Minibinder design against the Aghbyvirus S-adenosyl-L-methionine hydrolase

The target was the S-adenosyl-L-methionine hydrolase from Aghbyvirus.

Target sequence: MLNRMYVMMSAARGQSVSIDERNHNNLCRTLSEDLQYEWDEVQGCYKGVEERSVCVMVHDFREIWLLIKEAVNYSQESILIVDSRNKCFLYFPATNEMNYIGNMFNSKDKPLGVTDYSIINGIYYYVL

Starting binder sequence: MKFDTSPEIDARVDKYFAELESMDEEKLEELLERLEEAVEKSSDPRFKFIKNMVKQILKVMEQ

Structure prediction before any mutation:
Amino acid sequence: MLNRMYVMMSAARGQSVSIDERNHNNLCRTLSEDLQYEWDEVQGCYKGVEERSVCVMVHDFREIWLLIKEAVNYSQESILIVDSRNKCFLYFPATNEMNYIGNMFNSKDKPLGVTDYSIINGIYYYVL
Amino acid sequence: MKFDTSPEIDARVDKYFAELESMDEEKLEELLERLEEAVEKSSDPRFKFIKNMVKQILKVMEQ
Repeated sequence: MLNRMYVMMSAARGQSVSIDERNHNNLCRTLSEDLQYEWDEVQGCYKGVEERSVCVMVHDFREIWLLIKEAVNYSQESILIVDSRNKCFLYFPATNEMNYIGNMFNSKDKPLGVTDYSIINGIYYYVL
Repeated sequence: MKFDTSPEIDARVDKYFAELESMDEEKLEELLERLEEAVEKSSDPRFKFIKNMVKQILKVMEQ
């Protein structure tokens, strides 16, 4: 089983559907063409608000740091960093602060009582 | 964000990060002390990033 450190992030700014879609497509192009990172499409739902995002496989600090620069380019408040033991760290670029927020779990079924989750290839991901 | 272009600093940051998952609590506390010194000596945001991550990992270990 390969080590699976990854980052979940968005390019959405929450003001316009068309701008958010353009930003998402631009981020995906950067990941594929410029950085050549492995990534999956994510359908997020955060307190009932749907948001497109990406899940990016990373192997070292340099790759994470380049994603942080992209998050700043898209004015994102935070990104989620998940280590190989599924521990989740929420990182805030503007203050350079970081919080452990729990562990990542997954399920084929929508988790009950969870308001924040991500869907990747039909699987629900959520932090407890 | 501003980056120091020193290859020595790049190597230090990469090494610190690569070792995090294999360190026990004692080694992480020692690393935290070195990172506090690095943050005092450098404005490169990567040192504070790793310092903050080490602090969060230590909090998890204490639970």

Every structure here was predicted, and every binding outcome was computed from the modelled interface rather than measured.

Step 1 changed Glu21→Leu and Asn52→His in the starting binder, the first parent sequence, and the variant was predicted to bind far worse. Binder Glu21, in helix 1, had hydrogen-bonded to target Ser84 and Arg85, while binder Asn52, in helix 3, had bonded to the backbone of target Asn96. Leucine has no polar side-chain group and histidine is bulkier than asparagine, so either site may have suffered. The variant could not be placed reliably on the target and was dropped.

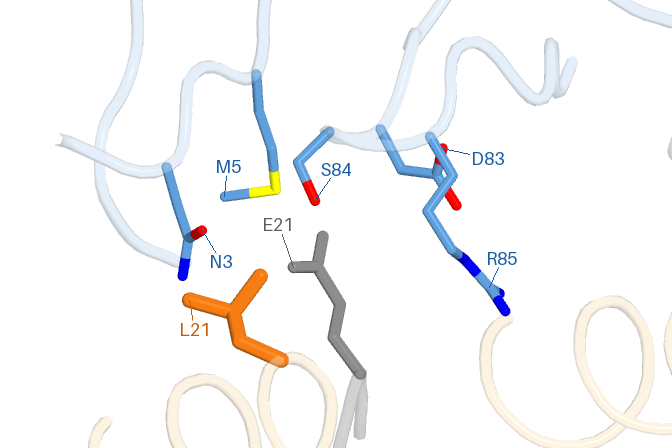
Binder Glu21→Leu near target Asp83, Ser84 and Arg85, with the old side chain gray, the new one orange and target residues blue. Throughout, dashed lines are the polar contacts of just the one model drawn; the text goes by what most predictions agree on, which may be fewer bonds.

Step 2 paired Arg46→Leu with Val60→Ile, both in helix 3, and was predicted to bind much worse than the parent sequence. Binder Arg46 had lain against target Phe61 and Trp65, and binder Val60 against target Lys87 and Tyr100. Hydrophobic replacements would seem to suit such aromatic neighbours, so the old contacts did not explain the result, and the new ones were too uncertain to read.

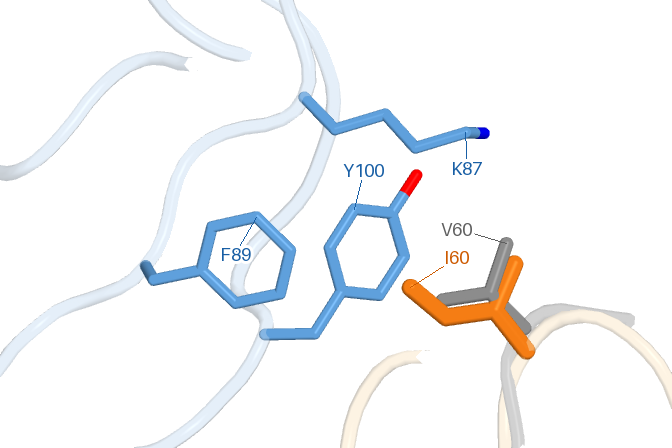
Binder Val60→Ile beside target Lys87, Phe89 and Tyr100.

With Phe17→Trp and Arg46→Trp in step 3, the binder was predicted to bind far worse. Its Phe17 had rested on target Met5, Asp60, Phe61 and Ile64, sharing Phe61 with binder Arg46. Two indole rings may have crowded that patch, although no dependable model of the complex emerged to show it.

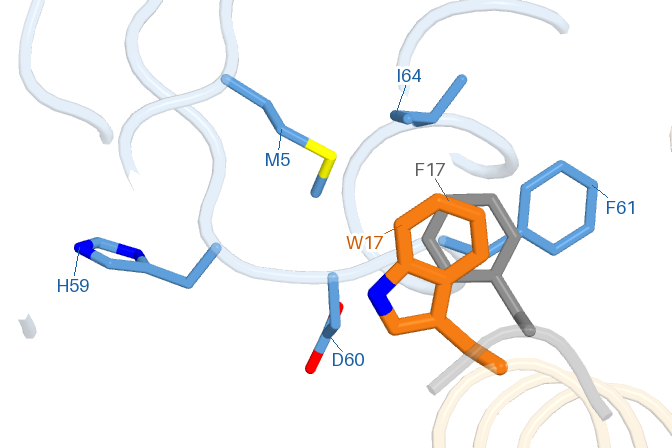
Binder Phe17→Trp with target Met5, Asp60, Phe61 and Ile64.

Step 4 altered the binder's two ends, Met1→Leu and Gln63→Val, and was predicted to bind about as well as the parent sequence. Leu1 kept methionine's contacts with target Trp65 and Pro93 and added target Asn96, which binder Lys48 stopped touching. Binder position 63 had no consistent partner before or after. Leucine appeared to be a fair hydrophobic substitute, but neither change was kept.

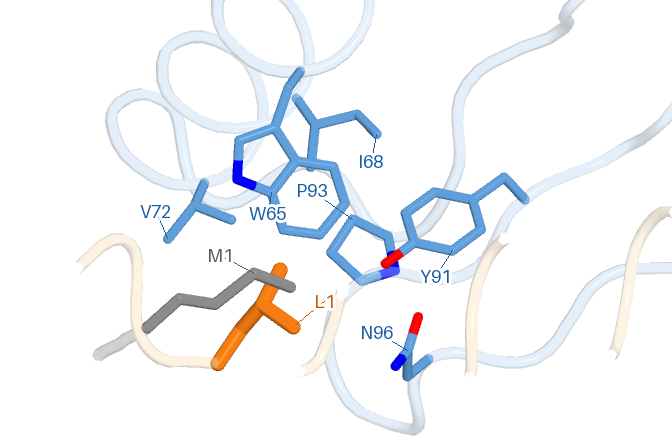
Binder Met1→Leu near target Trp65, Pro93 and Asn96.

Step 5, Val13→Ile with Asn52→Asp, gave a binder predicted to bind worse. Its residue 13 stayed against target Phe61, but Asp52 lost the hydrogen bond to the backbone of target Asn96 and only grazed that residue. Aspartate lacks asparagine's amide donor, which may have mattered. Binder Gln56 also lost its packing against target Met98. The variant gained a salt bridge from binder Asp14 to target Arg62, and binder Lys48 traded packing on target Asn96 for a bond to its backbone, but the parent sequence stood.

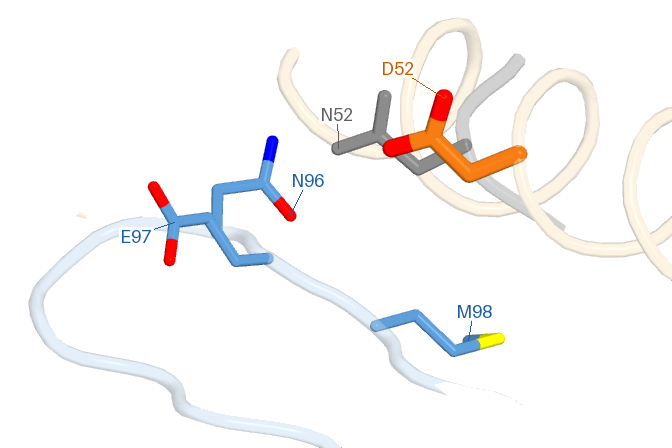
Binder Asn52→Asp alongside target Asn96, Glu97 and Met98.

Step 6 introduced Asp14→Trp and Glu21→Lys, and the result was predicted to bind worse. Binder Asp14 had only brushed target Phe61 and Arg62, whereas Trp14 leaned on target Asp60. Lys21 removed a negative charge from beside target Asp83, but gave up the bonds to target Ser84 and Arg85 and found no lasting partner. Relieving that repulsion was apparently not enough in this pair.

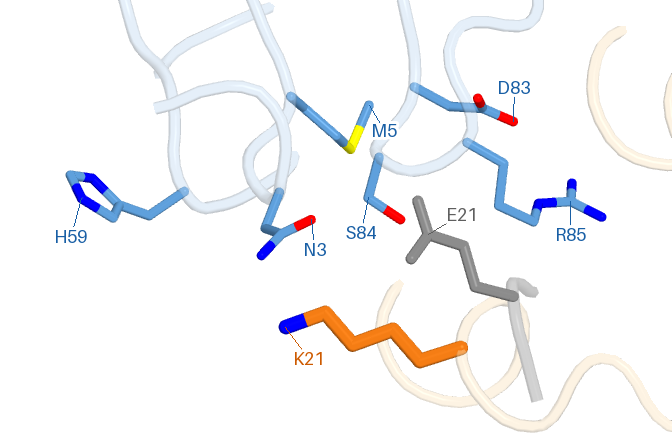
Binder Glu21→Lys near target Asp83, Ser84 and Arg85.

In step 7, Asp14→Trp came with Phe49→Tyr, and the binder was predicted to bind far worse. Its Phe49 had occupied a hydrophobic pocket formed by target Phe61, Trp65, Ile68, Ile81, Tyr91 and Met98. Burying a hydroxyl there could be costly, though the variant's placement was unreliable and the tryptophan may have contributed.

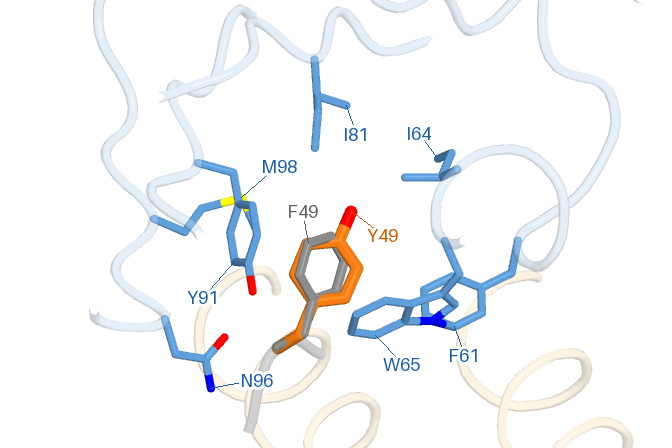
Binder Phe49→Tyr among target Phe61, Trp65, Ile81, Tyr91 and Met98.

Glu21→Gly and Phe49→Leu made up step 8, which was predicted to bind much worse. Glycine removed the side chain near target Ser84 and tends to loosen helices, while leucine is smaller than phenylalanine and lacks its flat ring. The pocket may need shape as well as hydrophobicity, but there was no trustworthy complex to inspect. The starting binder remained the parent sequence.

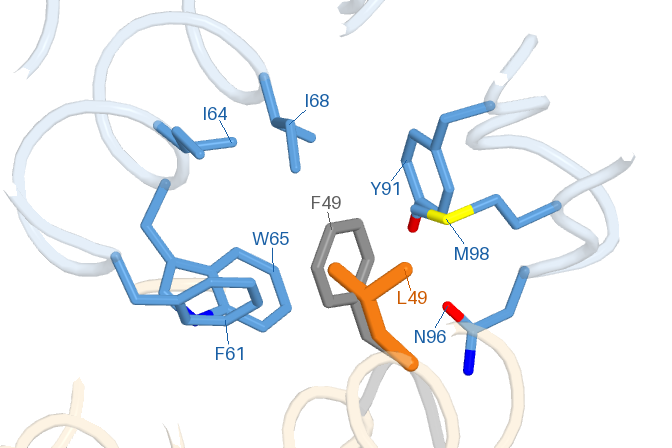
Binder Phe49→Leu among target Phe61, Trp65, Ile68, Tyr91 and Met98.

Step 9 combined Met1→Leu with Glu21→Met. This variant was predicted to bind better and became the parent sequence. Binder Leu1 again touched target Trp65, Pro93 and Asn96. Binder Met21 exchanged the glutamate's hydrogen bonds, and its repulsion from target Asp83, for hydrophobic contact with target Met5. Binder Asp14 also formed a salt bridge with target Arg62. The contact between methionines plausibly helped, since step 4 had carried Leu1 without a gain, but neither change was tested alone.

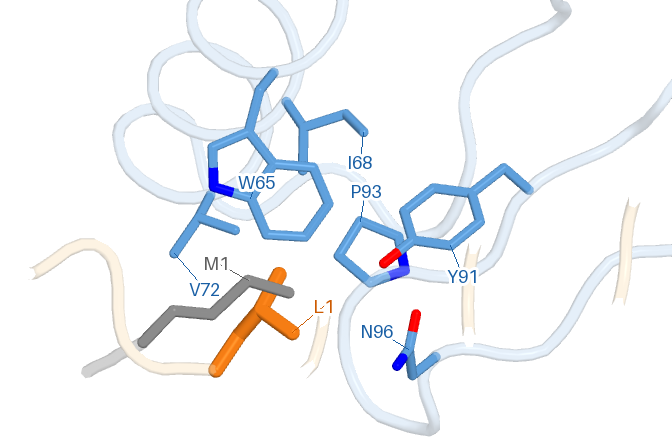
Binder Met1→Leu with target Trp65, Pro93 and Asn96.

Step 10 added Met23→Gly and Arg46→Ile, and the binder was predicted to bind better, so both were carried forward. Gly23, in a loop, gave up contact with target Arg85. Ile46 kept target Trp65 but no longer reached target Phe61. Contacts along helix 1 shifted too: binder Asp10 formed a salt bridge with target Arg62, binder Phe17 traded target Met5 for Arg62, and target Phe61 lost binder Val13 but gained binder Leu20. The benefit may have come from this wider resettling and could not be assigned to one change.

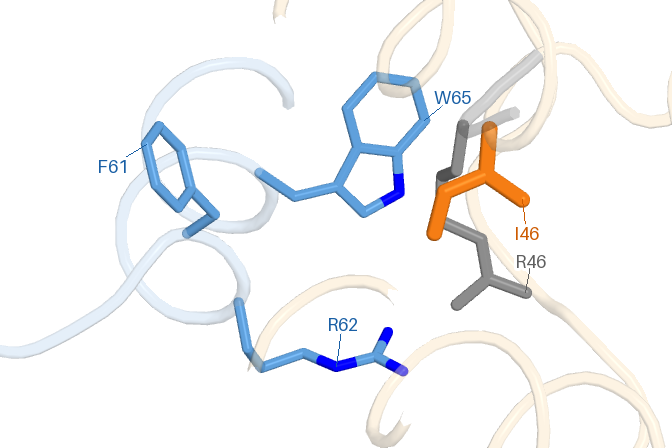
Binder Arg46→Ile beside target Phe61, Arg62 and Trp65.

Step 11 tried Phe49→Glu and Ile57→Leu and was predicted to bind far worse than the new parent sequence. Binder Phe49 had been seated against target Trp65, Ile68, Tyr91 and Met98, while binder Ile57 only skimmed target Phe61 and Phe89. A carboxylate in a hydrophobic pocket seemed the likelier problem, although the new contacts could not be established.

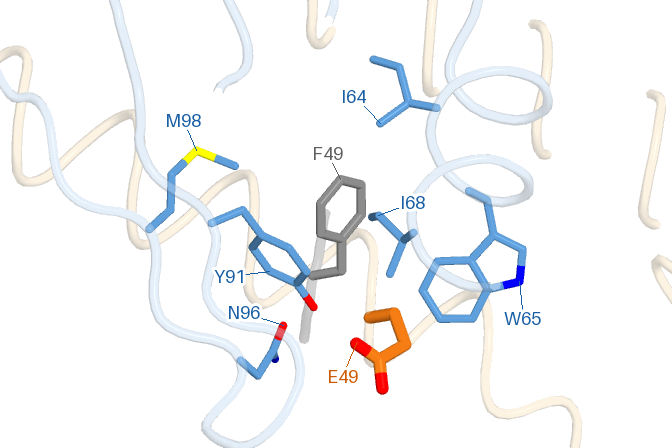
Binder Phe49→Glu among target Trp65, Ile68, Tyr91 and Met98.

After Phe3→Val and Phe49→Ile in step 12, the binder was predicted to bind much worse. Its Phe3, in the N-terminal loop, had covered Trp65, Ile68, Lys69 and Val72 on a target helix, sharing the first two with binder Phe49. No credible bound arrangement was found, perhaps because two smaller, branched side chains left that helix poorly covered.

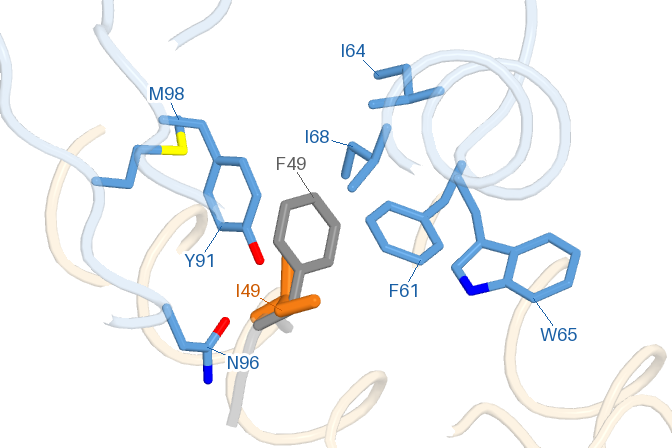
Binder Phe49→Ile with target Trp65, Ile68, Tyr91 and Met98.

Step 13 changed the neighbours Gln56→Phe and Ile57→Val and was predicted to bind far worse. Binder Gln56 had stretched across target Phe89, Met98 and Asn99 and hydrogen-bonded to the backbone of target Tyr100. A phenyl ring cannot make that bond, and valine shortened a side chain already at the limit of its reach. Either could account for the variant's uncertain placement.

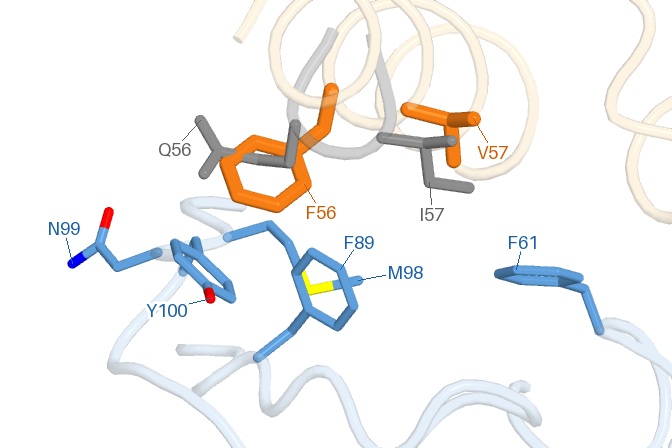
Binder Gln56→Phe and Ile57→Val near target Phe61, Phe89, Met98, Asn99 and Tyr100.

Step 14, Phe17→Met with Ile46→Val, produced a variant predicted to bind much worse. Binder Phe17 had met target Phe61 and Arg62, and binder Ile46 had met target Trp65. Losing a ring at one site and a methyl group at the other may have thinned the packing along the target helix, but the model was too unsure to confirm this.

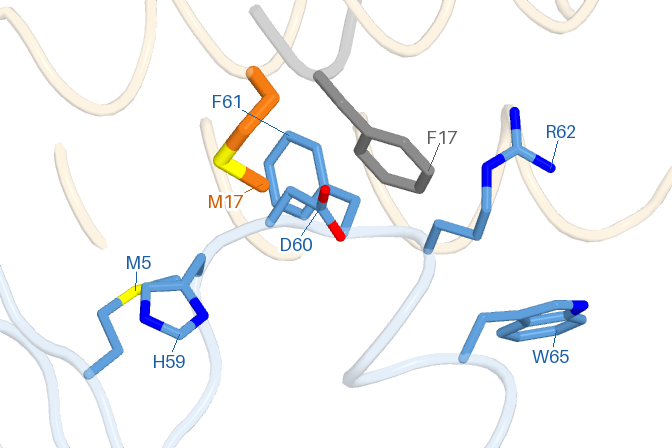
Binder Phe17→Met near target Met5, Phe61 and Arg62.

Lys48→Gln and Phe49→Pro followed in step 15, and the binder was predicted to bind far worse. Its Lys48 had formed a salt bridge with target Glu97, which neutral glutamine cannot reproduce. Proline removed the ring that filled the pocket and probably distorted helix 3. The variant had no well-defined position on the target.

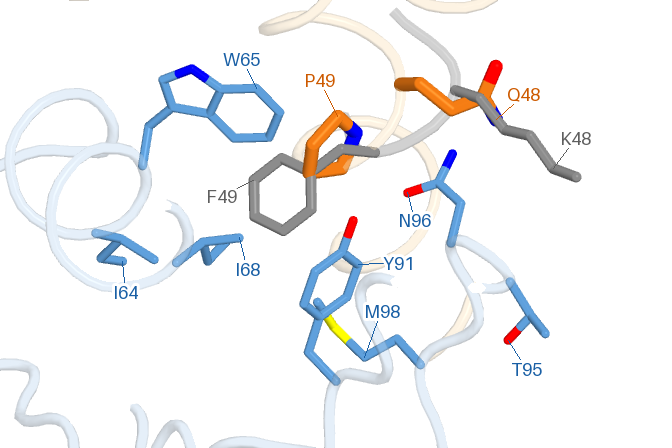
Binder Lys48→Gln and Phe49→Pro with target Trp65, Tyr91, Asn96 and Met98.

Step 16 made Phe3→Leu and Val60→Ala, leaving predicted binding about the same. Binder Leu3 retained target Trp65, Ile68, Lys69 and Val72 and added a backbone hydrogen bond to Trp65, which binder Leu1 no longer touched. Binder Ala60 still met target Lys87, Phe89 and Tyr100, while binder Ile57 and Gln63 settled against target Phe89 and Tyr100, respectively. The smaller side chains seemed tolerated together, but the parent sequence was retained.

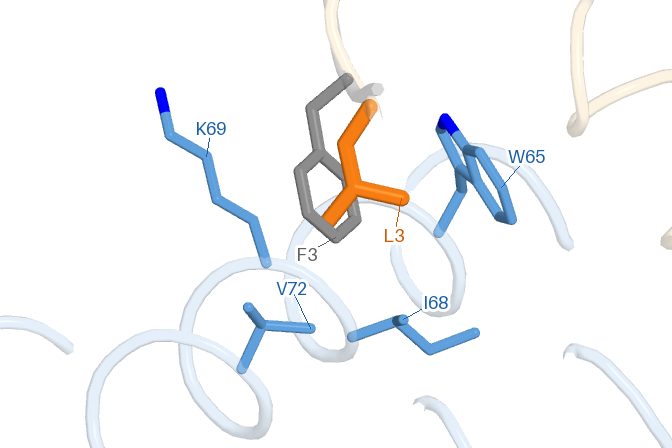
Binder Phe3→Leu along target Trp65, Ile68, Lys69 and Val72.

In step 17, Phe49→Gln and Gln56→Phe gave a binder predicted to bind far worse. The pair put an amide where a ring had filled the target's hydrophobic pocket, and a ring where an amide had bonded to the backbone of target Tyr100. Both sites were probably mismatched, though no reliable complex was obtained.

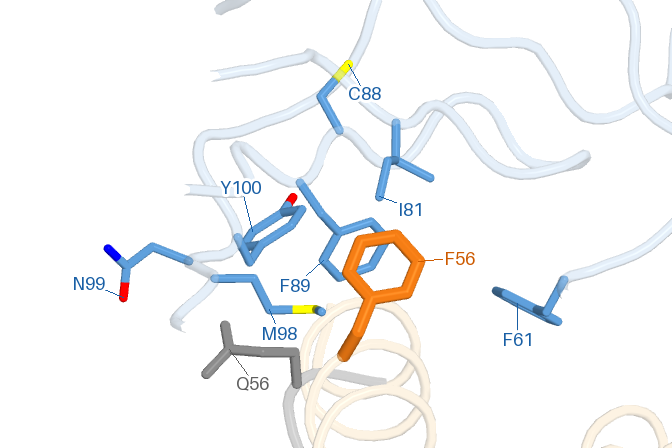
Binder Gln56→Phe, with the variant overlaid on the parent's pose, near target Phe89, Met98, Asn99 and Tyr100.

Step 18 brought Phe17→Tyr and Glu40→Lys and was predicted to bind much like the parent sequence, which stayed in place. Binder Tyr17 kept target Phe61 and exchanged target Arg62 for Met5, His59 and Asp60. Binder residue 40, in helix 2, made no persistent contact in either form. Other gains and losses may have balanced: binder Val13 regained target Phe61 as binder Met21 left it, and binder Asp14 lost its salt bridge to target Arg62.

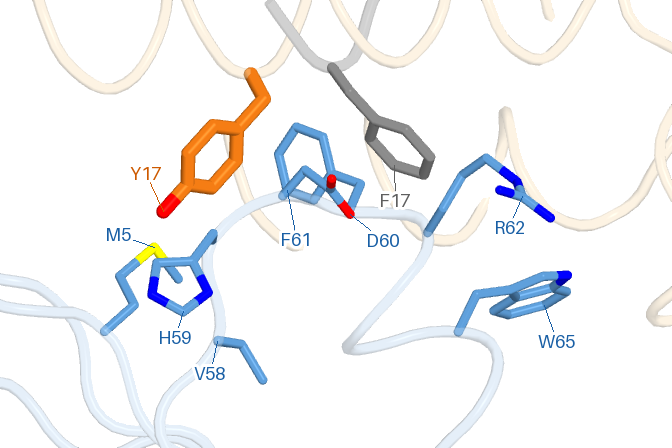
Binder Phe17→Tyr beside target Met5, His59, Asp60 and Phe61.

Step 19 joined Ile50→Thr to Val60→Ala. The binder was predicted to bind better, and both changes were kept. Its residue 50 had no stable contact with the target before or after. Binder Ala60 preserved valine's contacts with target Lys87, Phe89 and Tyr100, and binder Ile57 came to rest on target Phe89. Alanine may have let helix 3 sit closer, but the same contact had appeared in step 16 without a gain, so the contacts did not fully explain the result.

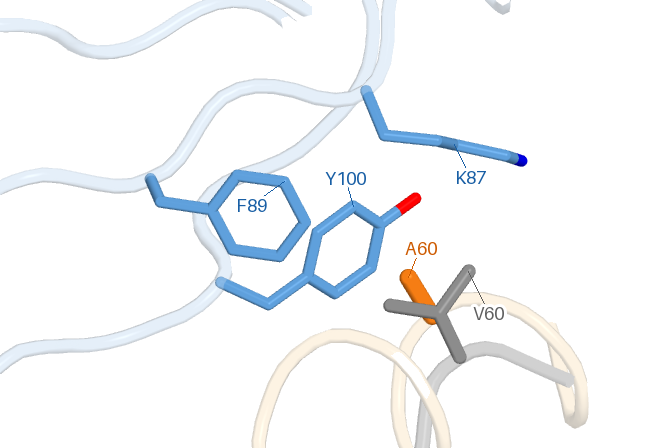
Binder Val60→Ala beside target Lys87, Phe89 and Tyr100.

The design from step 19 was the best overall. It carried Met1→Leu, Glu21→Met, Met23→Gly, Arg46→Ile, Ile50→Thr and Val60→Ala, was predicted to bind far better than the starting binder, and had a confidently modelled interface.

Final binder sequence: LKFDTSPEIDARVDKYFAELMSGDEEKLEELLERLEEAVEKSSDPIFKFTKNMVKQILKAMEQ

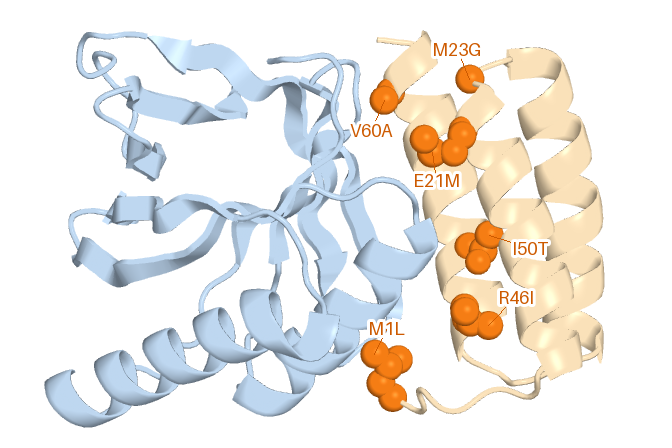
The final complex, with the target pale blue, the binder pale orange and side chains that differ from the start as orange spheres.

Overall, the predictions favored a binder that covered the target's hydrophobic surface from the helix bearing Phe61, Trp65 and Ile68 to the strands bearing Phe89, Tyr91 and Met98. At the centre they favored phenylalanine at binder position 49. Every variant with tyrosine, leucine, isoleucine, glutamate, glutamine or proline there was predicted to bind far worse, although each carried a second change. Around it, the favored binder had Leu1, phenylalanine or leucine at 3, phenylalanine or tyrosine at 17, and the hydrophobic Leu20, Met21, Ile46, Met53 and Ile57, with alanine sufficient at 60.

At the rim, the predictions favored amides at binder positions 52 and 56, bonding to the target backbone at Asn96 and Tyr100. The best model also paired binder Asp10 and Asp14 with target Arg62, and binder Lys48 with target Glu97. On the evidence of paired changes, the binder substitutions to avoid were any of those tried at 49, tryptophan at 14, tryptophan or methionine at 17, aspartate or histidine at 52, and phenylalanine at 56. Hydrophobicity alone was a poor guide, since leucine at 21 and leucine, valine or tryptophan at 46 all appeared in variants predicted to bind far worse.